The target is a bacterial protein containing a HicB-like antitoxin domain, and the sequence used may be just one domain of it.

Target sequence: MSKLQYPFNISVLPPEEGGGYLIEFPDLPGCISDGETIDEAIANGKDALFCWIETSKQYGDEVPQPRSINNASCNAQ

The site spans a helix face (Glu40 to Thr55), a strand (Ile32 to Gly35) and neighboring loops. It mixes acidic residues, including Glu17, Asp34, Glu36 and Asp47, with nonpolar ones. The binder is a 125-residue nanobody, numbered sequentially rather than by an antibody scheme, whose binding loops are CDR1, CDR2 and CDR3.

Starting binder: QVQLVETGGGLVQAGGSLRLSCAASGRTFIGYNMAWFRQAPGTEREFVALIYLSGNTYYADSVKGRFVISRDNDKNMAYLQMNSLKSEDTAIYYCGAIRIGTRLSGRSPDAIDYWGQGTQVTVSS

This is the structural model for those sequences.
């Protein structure tokens, strides 16, 4: 069962930030993770997504719906 | 709040092995990535190894191939198996926990939310 229904961005972390790859979820403020490879960043990002949502539910917060699948995409660059 | 306690440190001859353990109390490990750092006198805390909840691991170059990090989430334990020890490995070893979801990797001390008290490892030649 794929749980990664939220859009995400992957970017390179510079050496001063520890290197590797950053994954972030624009619809979930502050939800981030990282990994040494893109595949690892995605795997760790799934754990970050799950933990972020579970924490939000614990505090009674409304979990934002994924609304940026087609919104923030850049077809040119 | 998570409290971390390291055990397993001690004196060992070069070429020997040692296994460090990190026990967590308060909350379960499944909300955290776990890391080991070390500090020799006169130096800053140095990253040693990281294990994500996913099972992915990352090691400092100086310990690759010699150290193995692992975790047992049912027991709230993290481990560092240290093989082929060198005198340069002498340090206080610290277990660290990083909250999943809002933190970059634990490769920097600034990423650590909770530290253990440390355990001394001394490698004699």
């Amino acid at each position: 069962m794929s749980k990664l229904q939220y859009p995400f961005n992957i970017s390179v972390l510079p050496p001063e930030e520890g290197g590797g790859y950053l994954i972030e979820f624009p619809d979930l403020p502050g939800c981030i993770s990282d990994g040494e490879t893109i595949d690892e960043a995605i795997a760790n990002g799934k754990d970050a997504l799950f933990c972020w949502i579970e924490t939000s539910k614990q505090y009674g917060d409304e979990v934002p719906q994924p609304r940026s699948i087609n919104n923030a995409s850049c077809n040119a660059q | 709040q998570v409290q971390l306690v390291e055990t397993g440190g001690g004196l060992v001859q070069a070429g020997g092995s040692l296994r460090l353990s990190c026990a967590a109390s308060g909350r379960t490990f499944i909300g955290y990535n776990m890391a080991w750092f070390r500090q020799a006198p006169g130096t800053e805390r140095e990253f040693v190894a990281l294990i994500y909840l996913s099972g992915n691991t990352y090691y400092a170059d100086s310990v690759k191939g010699r150290f193995v990090i692992s975790r047992d989430n049912d027991k709230n334990m993290a481990y560092l198996q240290m093989n082929s020890l060198k005198s340069e490995d002498t340090a206080i070893y610290y277990c660290g926990a990083i909250r999943i979801g809002t933190r970059l990797s634990g490769r920097s001390p600034d990423a650590i939310d909770y530290w253990g008290q440390g355990t001394q490892v001394t490698v004699s030649s």

All structures and outcomes here come from computation, and none has been measured in an experiment. Each variant is built on the running best, initially the starting binder, and compared with it.

Binder Tyr58, in CDR2, rests against target Glu36. What is the call on Tyr58 to Arg: keep, cut, or indifferent?

Prediction: Keep; modelled binding improves. Arg58 forms salt bridges with target Asp34 and Glu36 and hydrogen bonds to the backbone of Gly18 and Gly19, while binder Arg107 loses its bond to Gly18. A positive charge probably suits this acidic patch better than a neutral ring. Arg58 joins the running best.

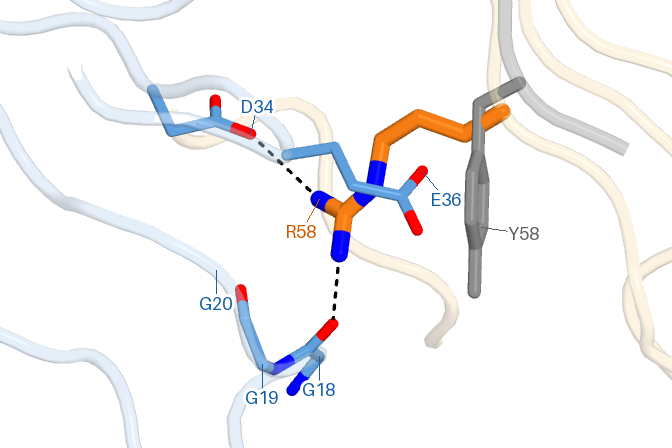
Tyr58 to Arg near target Gly18, Gly19, Asp34 and Glu36, with the old side chain gray, the new one orange and target residues blue. The close-ups each come from a single predicted structure, whose polar contacts are dashed; the discussion ignores those that don't recur across predictions.

Binder Tyr52, also in CDR2, hydrogen bonds to target Asp34 and lies against Asp34 and Asn44. Judge the Tyr52 to Leu variant: does binding drop?

Prediction: Yes, computed binding drops sharply, and no reliable bound arrangement emerges. Leucine has neither a broad ring nor a side-chain hydrogen bond donor, and either lack could matter. Tyr52 stays.

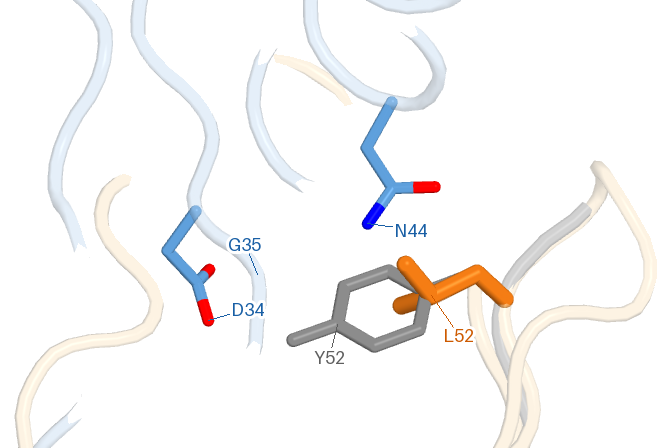
Tyr52 to Leu, overlaid on the earlier pose, beside target Asp34, Gly35 and Asn44.

Binder Arg58 pairs with target Asp34 and Glu36 and bonds to the backbone of Gly18 and Gly19. Say we mutate Arg58 to Glu: gain, loss, or no real change in binding?

Prediction: A large predicted loss, with the binder no longer placed with confidence. Glutamate would bring a negative charge up to two acids, so repulsion is the likely cause. Arg58 is retained.

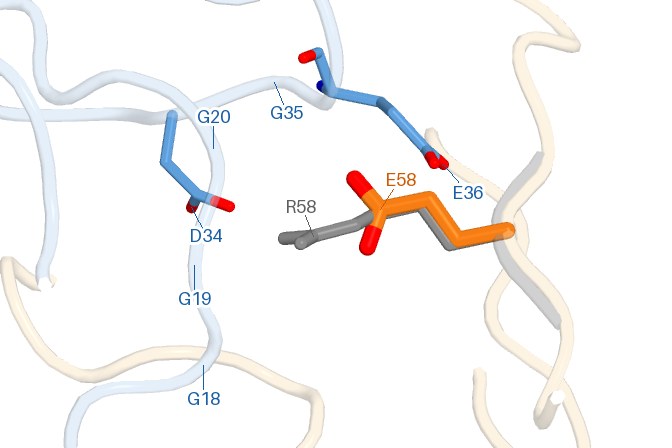
Arg58 to Glu, overlaid on the earlier pose, near target Gly18, Gly19, Asp34 and Glu36.

In the binder's CDR2, Tyr52 contacts target Asp34 and Asn44, and Ser54 bonds to Asn44 and Asp47. In CDR3, Ile100 touches target Asp47, Ala48 and Cys51, and the Ser105 backbone bonds to Asp34. True or false: combining Tyr52 to Leu, Ser54 to Asp, Ile100 to Leu and Ser105 to Ala would favor binding?

Prediction: False; the set is expected to disfavor binding strongly and yields no dependable complex. Leu52 is already damaging alone and could be enough, but the other mutations' shares are unknown. None is carried forward.

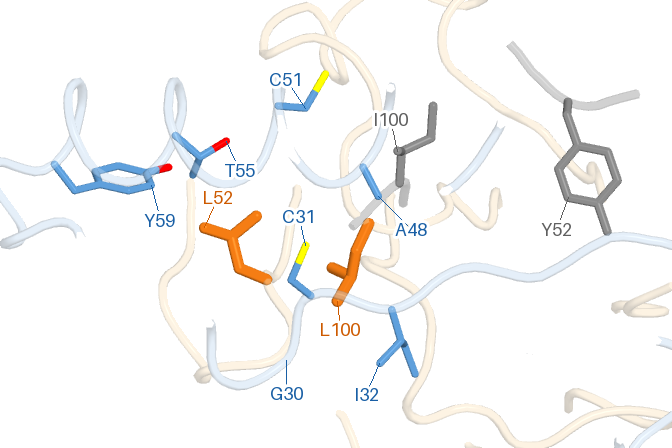
Ile100 to Leu and Tyr52 to Leu, with target residues including Ile32, Ala48 and Cys51.

Binder Ser54 hydrogen bonds to target Asn44 and, through its own backbone, to Asp47. Does Ser54 to Tyr disrupt association with the target?

Prediction: Yes, modelled association is severely disrupted, leaving the binder's position uncertain. A bulky ring may not fit where serine sits close to the helix. Ser54 remains.

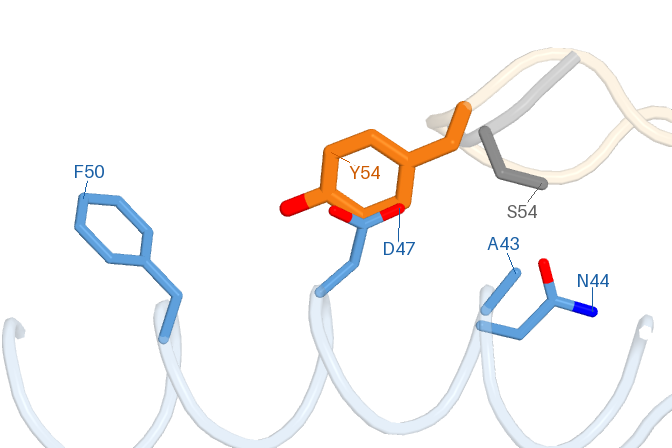
Ser54 to Tyr, overlaid on the earlier pose, by target Ala43, Asn44, Asp47 and Phe50.

Binder Tyr52 lies over target Asp34 and Asn44 and hydrogen bonds to the former. Does Tyr52 to Trp make the association less stable?

Prediction: No, it is predicted to become more stable. Binder Trp52 bonds to the backbone of target Asp34 and covers Gly35 as well as Asp34 and Asn44, although binder Arg58 loses its bond to Gly18. The larger ring seems to cover the strand better while still offering a donor, which leucine cannot. Trp52 enters the running best.

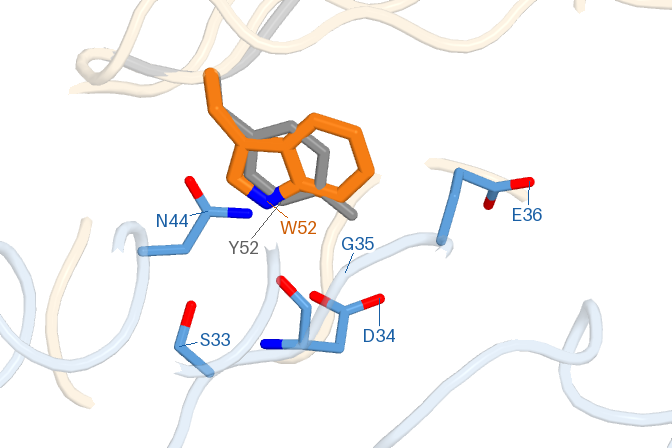
Tyr52 to Trp beside target Ser33 to Glu36 and Asn44.

Binder Asn56 in CDR2 touches target Glu40. In CDR3, Ile100 meets target Asp47, Ala48 and Cys51, and Gly101 shares a backbone hydrogen bond with Ile32. Keep, cut, or indifferent: Asn56 to Tyr, Ile100 to Val and Gly101 to Phe together?

Prediction: Keep; computed binding improves. Phe101 preserves the backbone bond and nestles against target Cys31, Ala48, Cys51 and Trp52. Tyr56 still touches Glu40, and Val100 reaches only Cys51. Binder Leu104 and Arg107 lose their packing against target Asp34 and Gly18, respectively. Filling a nonpolar pocket plausibly outweighs these losses, though no single mutation can be credited. All three carry forward.

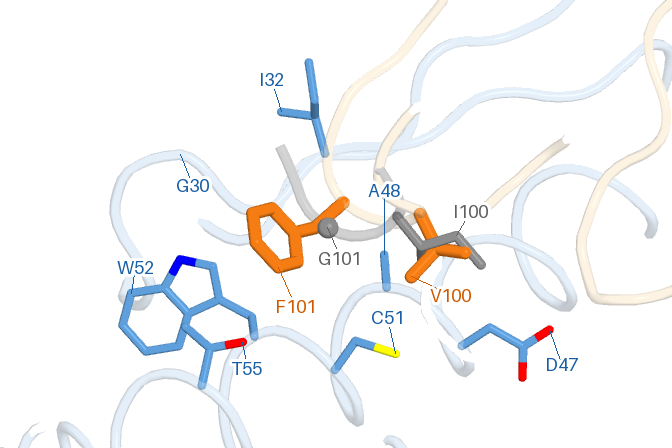
Gly101 to Phe and Ile100 to Val near target Ile32, Ala48, Cys51 and Trp52.

Binder Thr102, in CDR3, only grazes target Ile32. With Thr102 to His, does binding drop?

Prediction: Yes, it drops in the model. His102 makes just as little contact with Ile32, and its neighbor Phe101 loses the backbone bond to that residue. The larger side chain may shift the loop away from the strand. Thr102 stays.

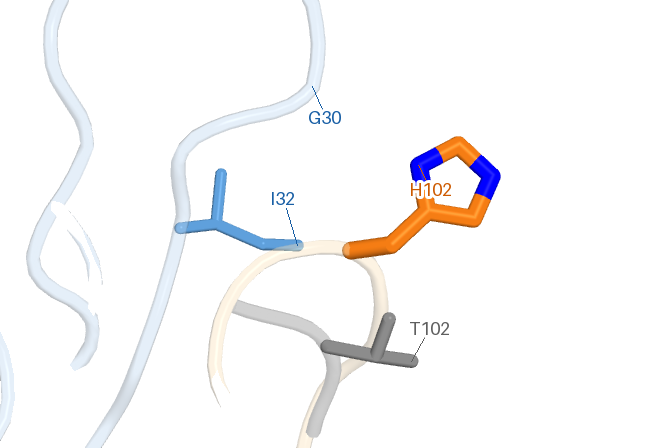
Thr102 to His beside target Gly30 and Ile32.

Binder Gly31 in CDR1 brushes target Cys51, and binder Tyr56 leans on Glu40. In CDR3, Arg107 hardly reaches target Gly18, and Ile112 has no consistent target contact. Say we introduce Gly31 to Asp, Tyr56 to Phe, Arg107 to His and Ile112 to Leu: gain, loss, or no real change?

Prediction: A gain in expected binding. Asp31 now packs against target Cys51, while Phe56, His107 and Leu112 behave much like their predecessors. The added contact may help, but the contacts do not clearly explain the result. All four join the running best.

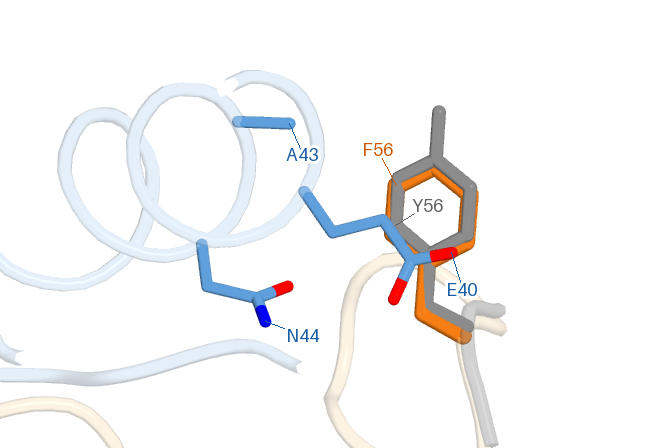
Tyr56 to Phe near target Glu40, Ala43 and Asn44.

Binder Ser54 still bonds to target Asn44 and Asp47. True or false: relative to the running best, Ser54 to Gln would favor binding?

Prediction: False; it is predicted to disfavor binding. Gln54 touches target Ala43 and Asp47 and hydrogen bonds to Asp47, and binder Phe56 gains contact with Ala43 and Asn44. Yet the bond to Asn44 and the backbone bond to Asp47 are gone, and the extra contacts apparently do not replace serine's close fit. Ser54 is kept.

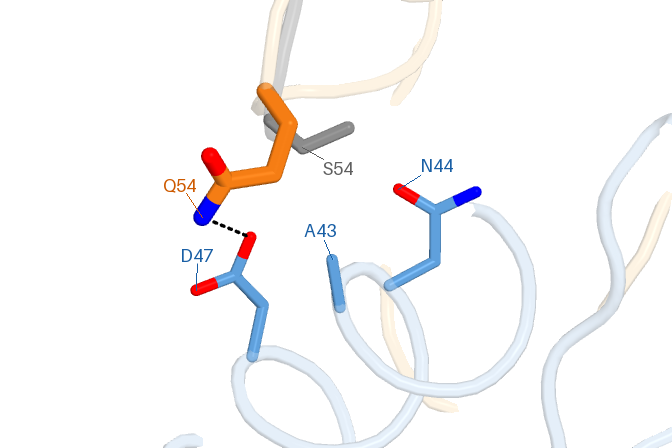
Ser54 to Gln beside target Ala43, Asn44 and Asp47.

Binder Phe56 contacts target Glu40, Val100 contacts Cys51, and Thr102 skims Ile32 and Ser33. Do Phe56 to Met, Val100 to Phe and Thr102 to Val together disrupt association?

Prediction: Yes, computed association is badly disrupted, with no trustworthy structure to inspect. A ring at position 100 might crowd the helix, but the three effects cannot be separated. The running best is unchanged.

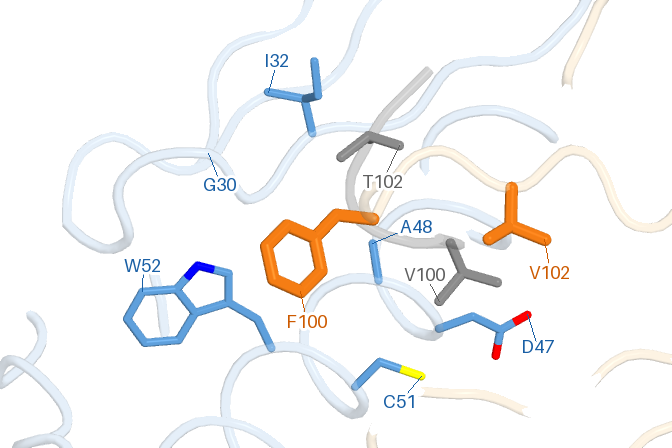
Val100 to Phe and Thr102 to Val near target Ile32, Asp47, Ala48 and Cys51.

Binder Phe56 touches target Glu40, Arg58 pairs with Asp34 and Glu36, and Phe101 sits among target Cys31, Ala48, Cys51 and Trp52. Do Phe56 to Asn, Arg58 to Tyr and Phe101 to Asn make the association less stable?

Prediction: Yes, far less stable in the model, which settles on no convincing complex. Asn56 and Tyr58 restore starting residues, while Asn101 offers a polar amide to a nonpolar pocket. Giving up salt bridges and pocket packing at once is a likely explanation. The set is discarded.

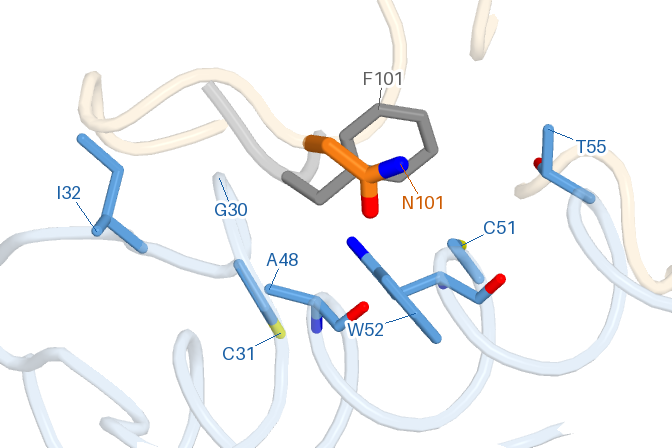
Phe101 to Asn among target Cys31, Ile32, Ala48, Cys51 and Trp52.

Binder Leu53, in CDR2, rests on target Asp47. What is the call on Leu53 to Phe: keep, cut, or indifferent?

Prediction: Cut; predicted binding is much worse, and how the variant would dock is unclear. Both residues are hydrophobic, so the ring's size and rigidity beside the helix are probably the trouble. Leu53 stays.

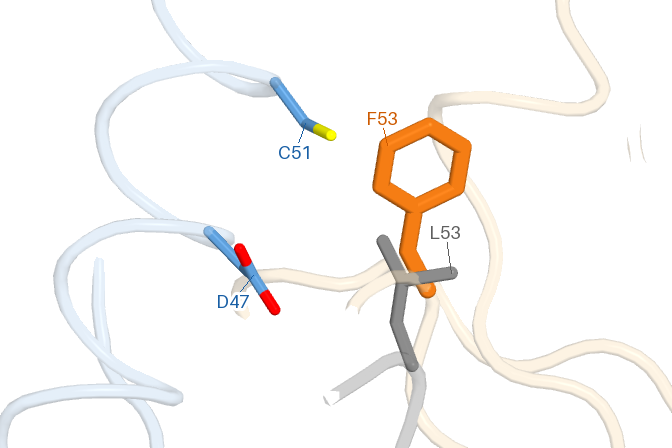
Leu53 to Phe near target Asp47 and Cys51.

Binder Phe101 contacts target Cys31, Ala48, Cys51 and Trp52 and bonds backbone to backbone with Ile32. Judge the Phe101 to Leu variant: does binding drop?

Prediction: Yes, expected binding drops. Leu101 reaches the same pocket residues, but the backbone bond disappears and binder Asp31 loses its packing against Cys51. The aromatic ring probably fills the pocket more fully and steadies the loop. Phe101 is retained.

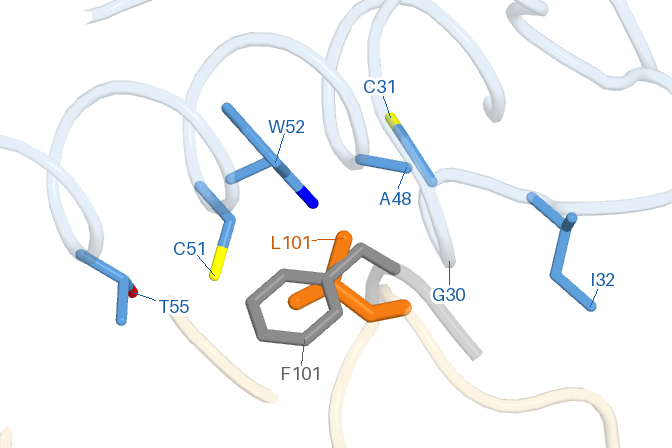
Phe101 to Leu among target Cys31, Ile32, Ala48, Cys51 and Trp52.

Binder Trp52 covers target Asp34, Gly35 and Asn44, Leu53 touches Asp47, and Arg58 pairs with Asp34 and Glu36. Binder Arg103, in CDR3, forms salt bridges with target Glu17 and Asp34 and lies along Leu13 and Ile32. Say we combine Trp52 to Leu, Leu53 to Val, Arg58 to Tyr and Arg103 to Lys: gain, loss, or no real change?

Prediction: A large loss in computed binding, with no well-defined placement. Three of the replaced residues converge on target Asp34, so that network probably unravels. Whether Lys103 or Val53 would be tolerated alone is unknown. None of the four is kept.

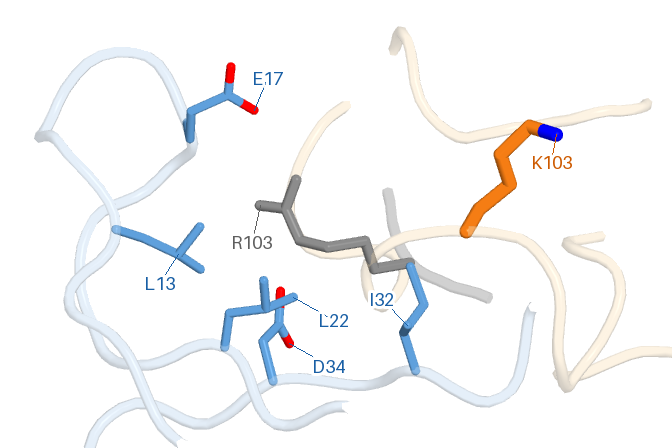
Arg103 to Lys near target Leu13, Glu17, Leu22, Ile32 and Asp34.

Binder Ser54 holds its hydrogen bonds to target Asn44 and Asp47. True or false: Ser54 to Asp, on its own, would favor binding?

Prediction: False; it heavily disfavors modelled binding, and no credible bound structure results. Aspartate would put a negative charge beside target Asp47. Since neutral glutamine and tyrosine also lose ground here, size and bonding geometry probably matter too. Ser54 stays.

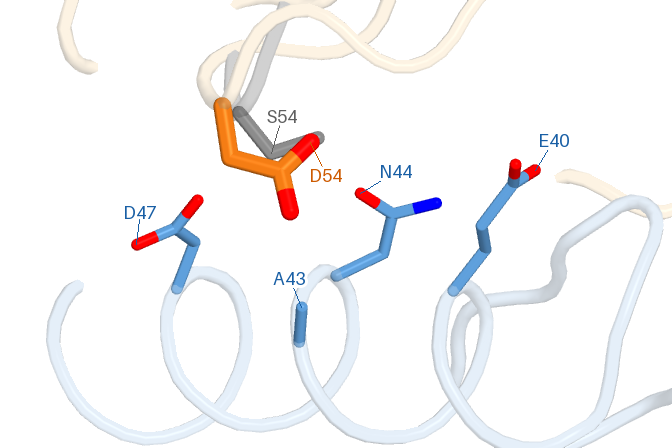
Ser54 to Asp, overlaid on the earlier pose, by target Glu40, Ala43, Asn44 and Asp47.

The best design overall carries Gly31 to Asp, Tyr52 to Trp, Asn56 to Phe, Tyr58 to Arg, Ile100 to Val, Gly101 to Phe, Arg107 to His and Ile112 to Leu. It is predicted to bind far better than the starting binder, and its interface is modelled with confidence.

Final binder: QVQLVETGGGLVQAGGSLRLSCAASGRTFIDYNMAWFRQAPGTEREFVALIWLSGFTRYADSVKGRFVISRDNDKNMAYLQMNSLKSEDTAIYYCGAIRVFTRLSGHSPDALDYWGQGTQVTVSS

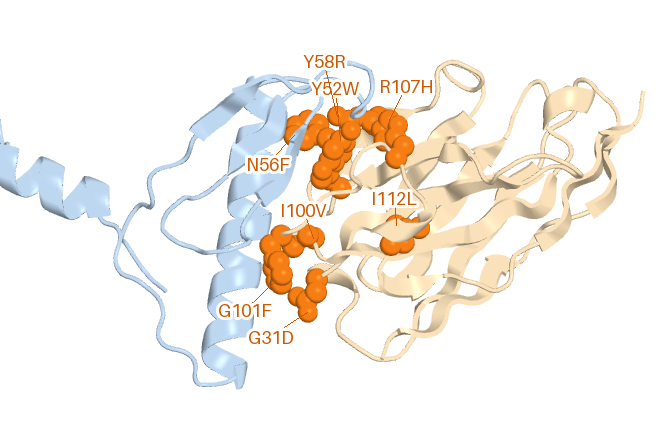
The final complex, with the target pale blue, the binder pale orange and side chains that differ from the start as orange spheres.

What does this target want from a binder? The predictions favor positive charge facing target Asp34 and Glu36, supplied by binder Arg58. Binder Arg103 likewise bridges Glu17 and Asp34, though it is never varied alone. They favor a large aromatic donor at binder position 52, with tryptophan ahead of tyrosine, and phenylalanine at 101 to fill the nonpolar pocket while keeping the backbone bond to target Ile32.

Along the helix, the predictions prefer small, polar serine at binder position 54 and leucine over phenylalanine at 53. They argue against acids at 54 or 58, added bulk at 54, leucine in place of the rings at 52 or 101, and histidine at 102.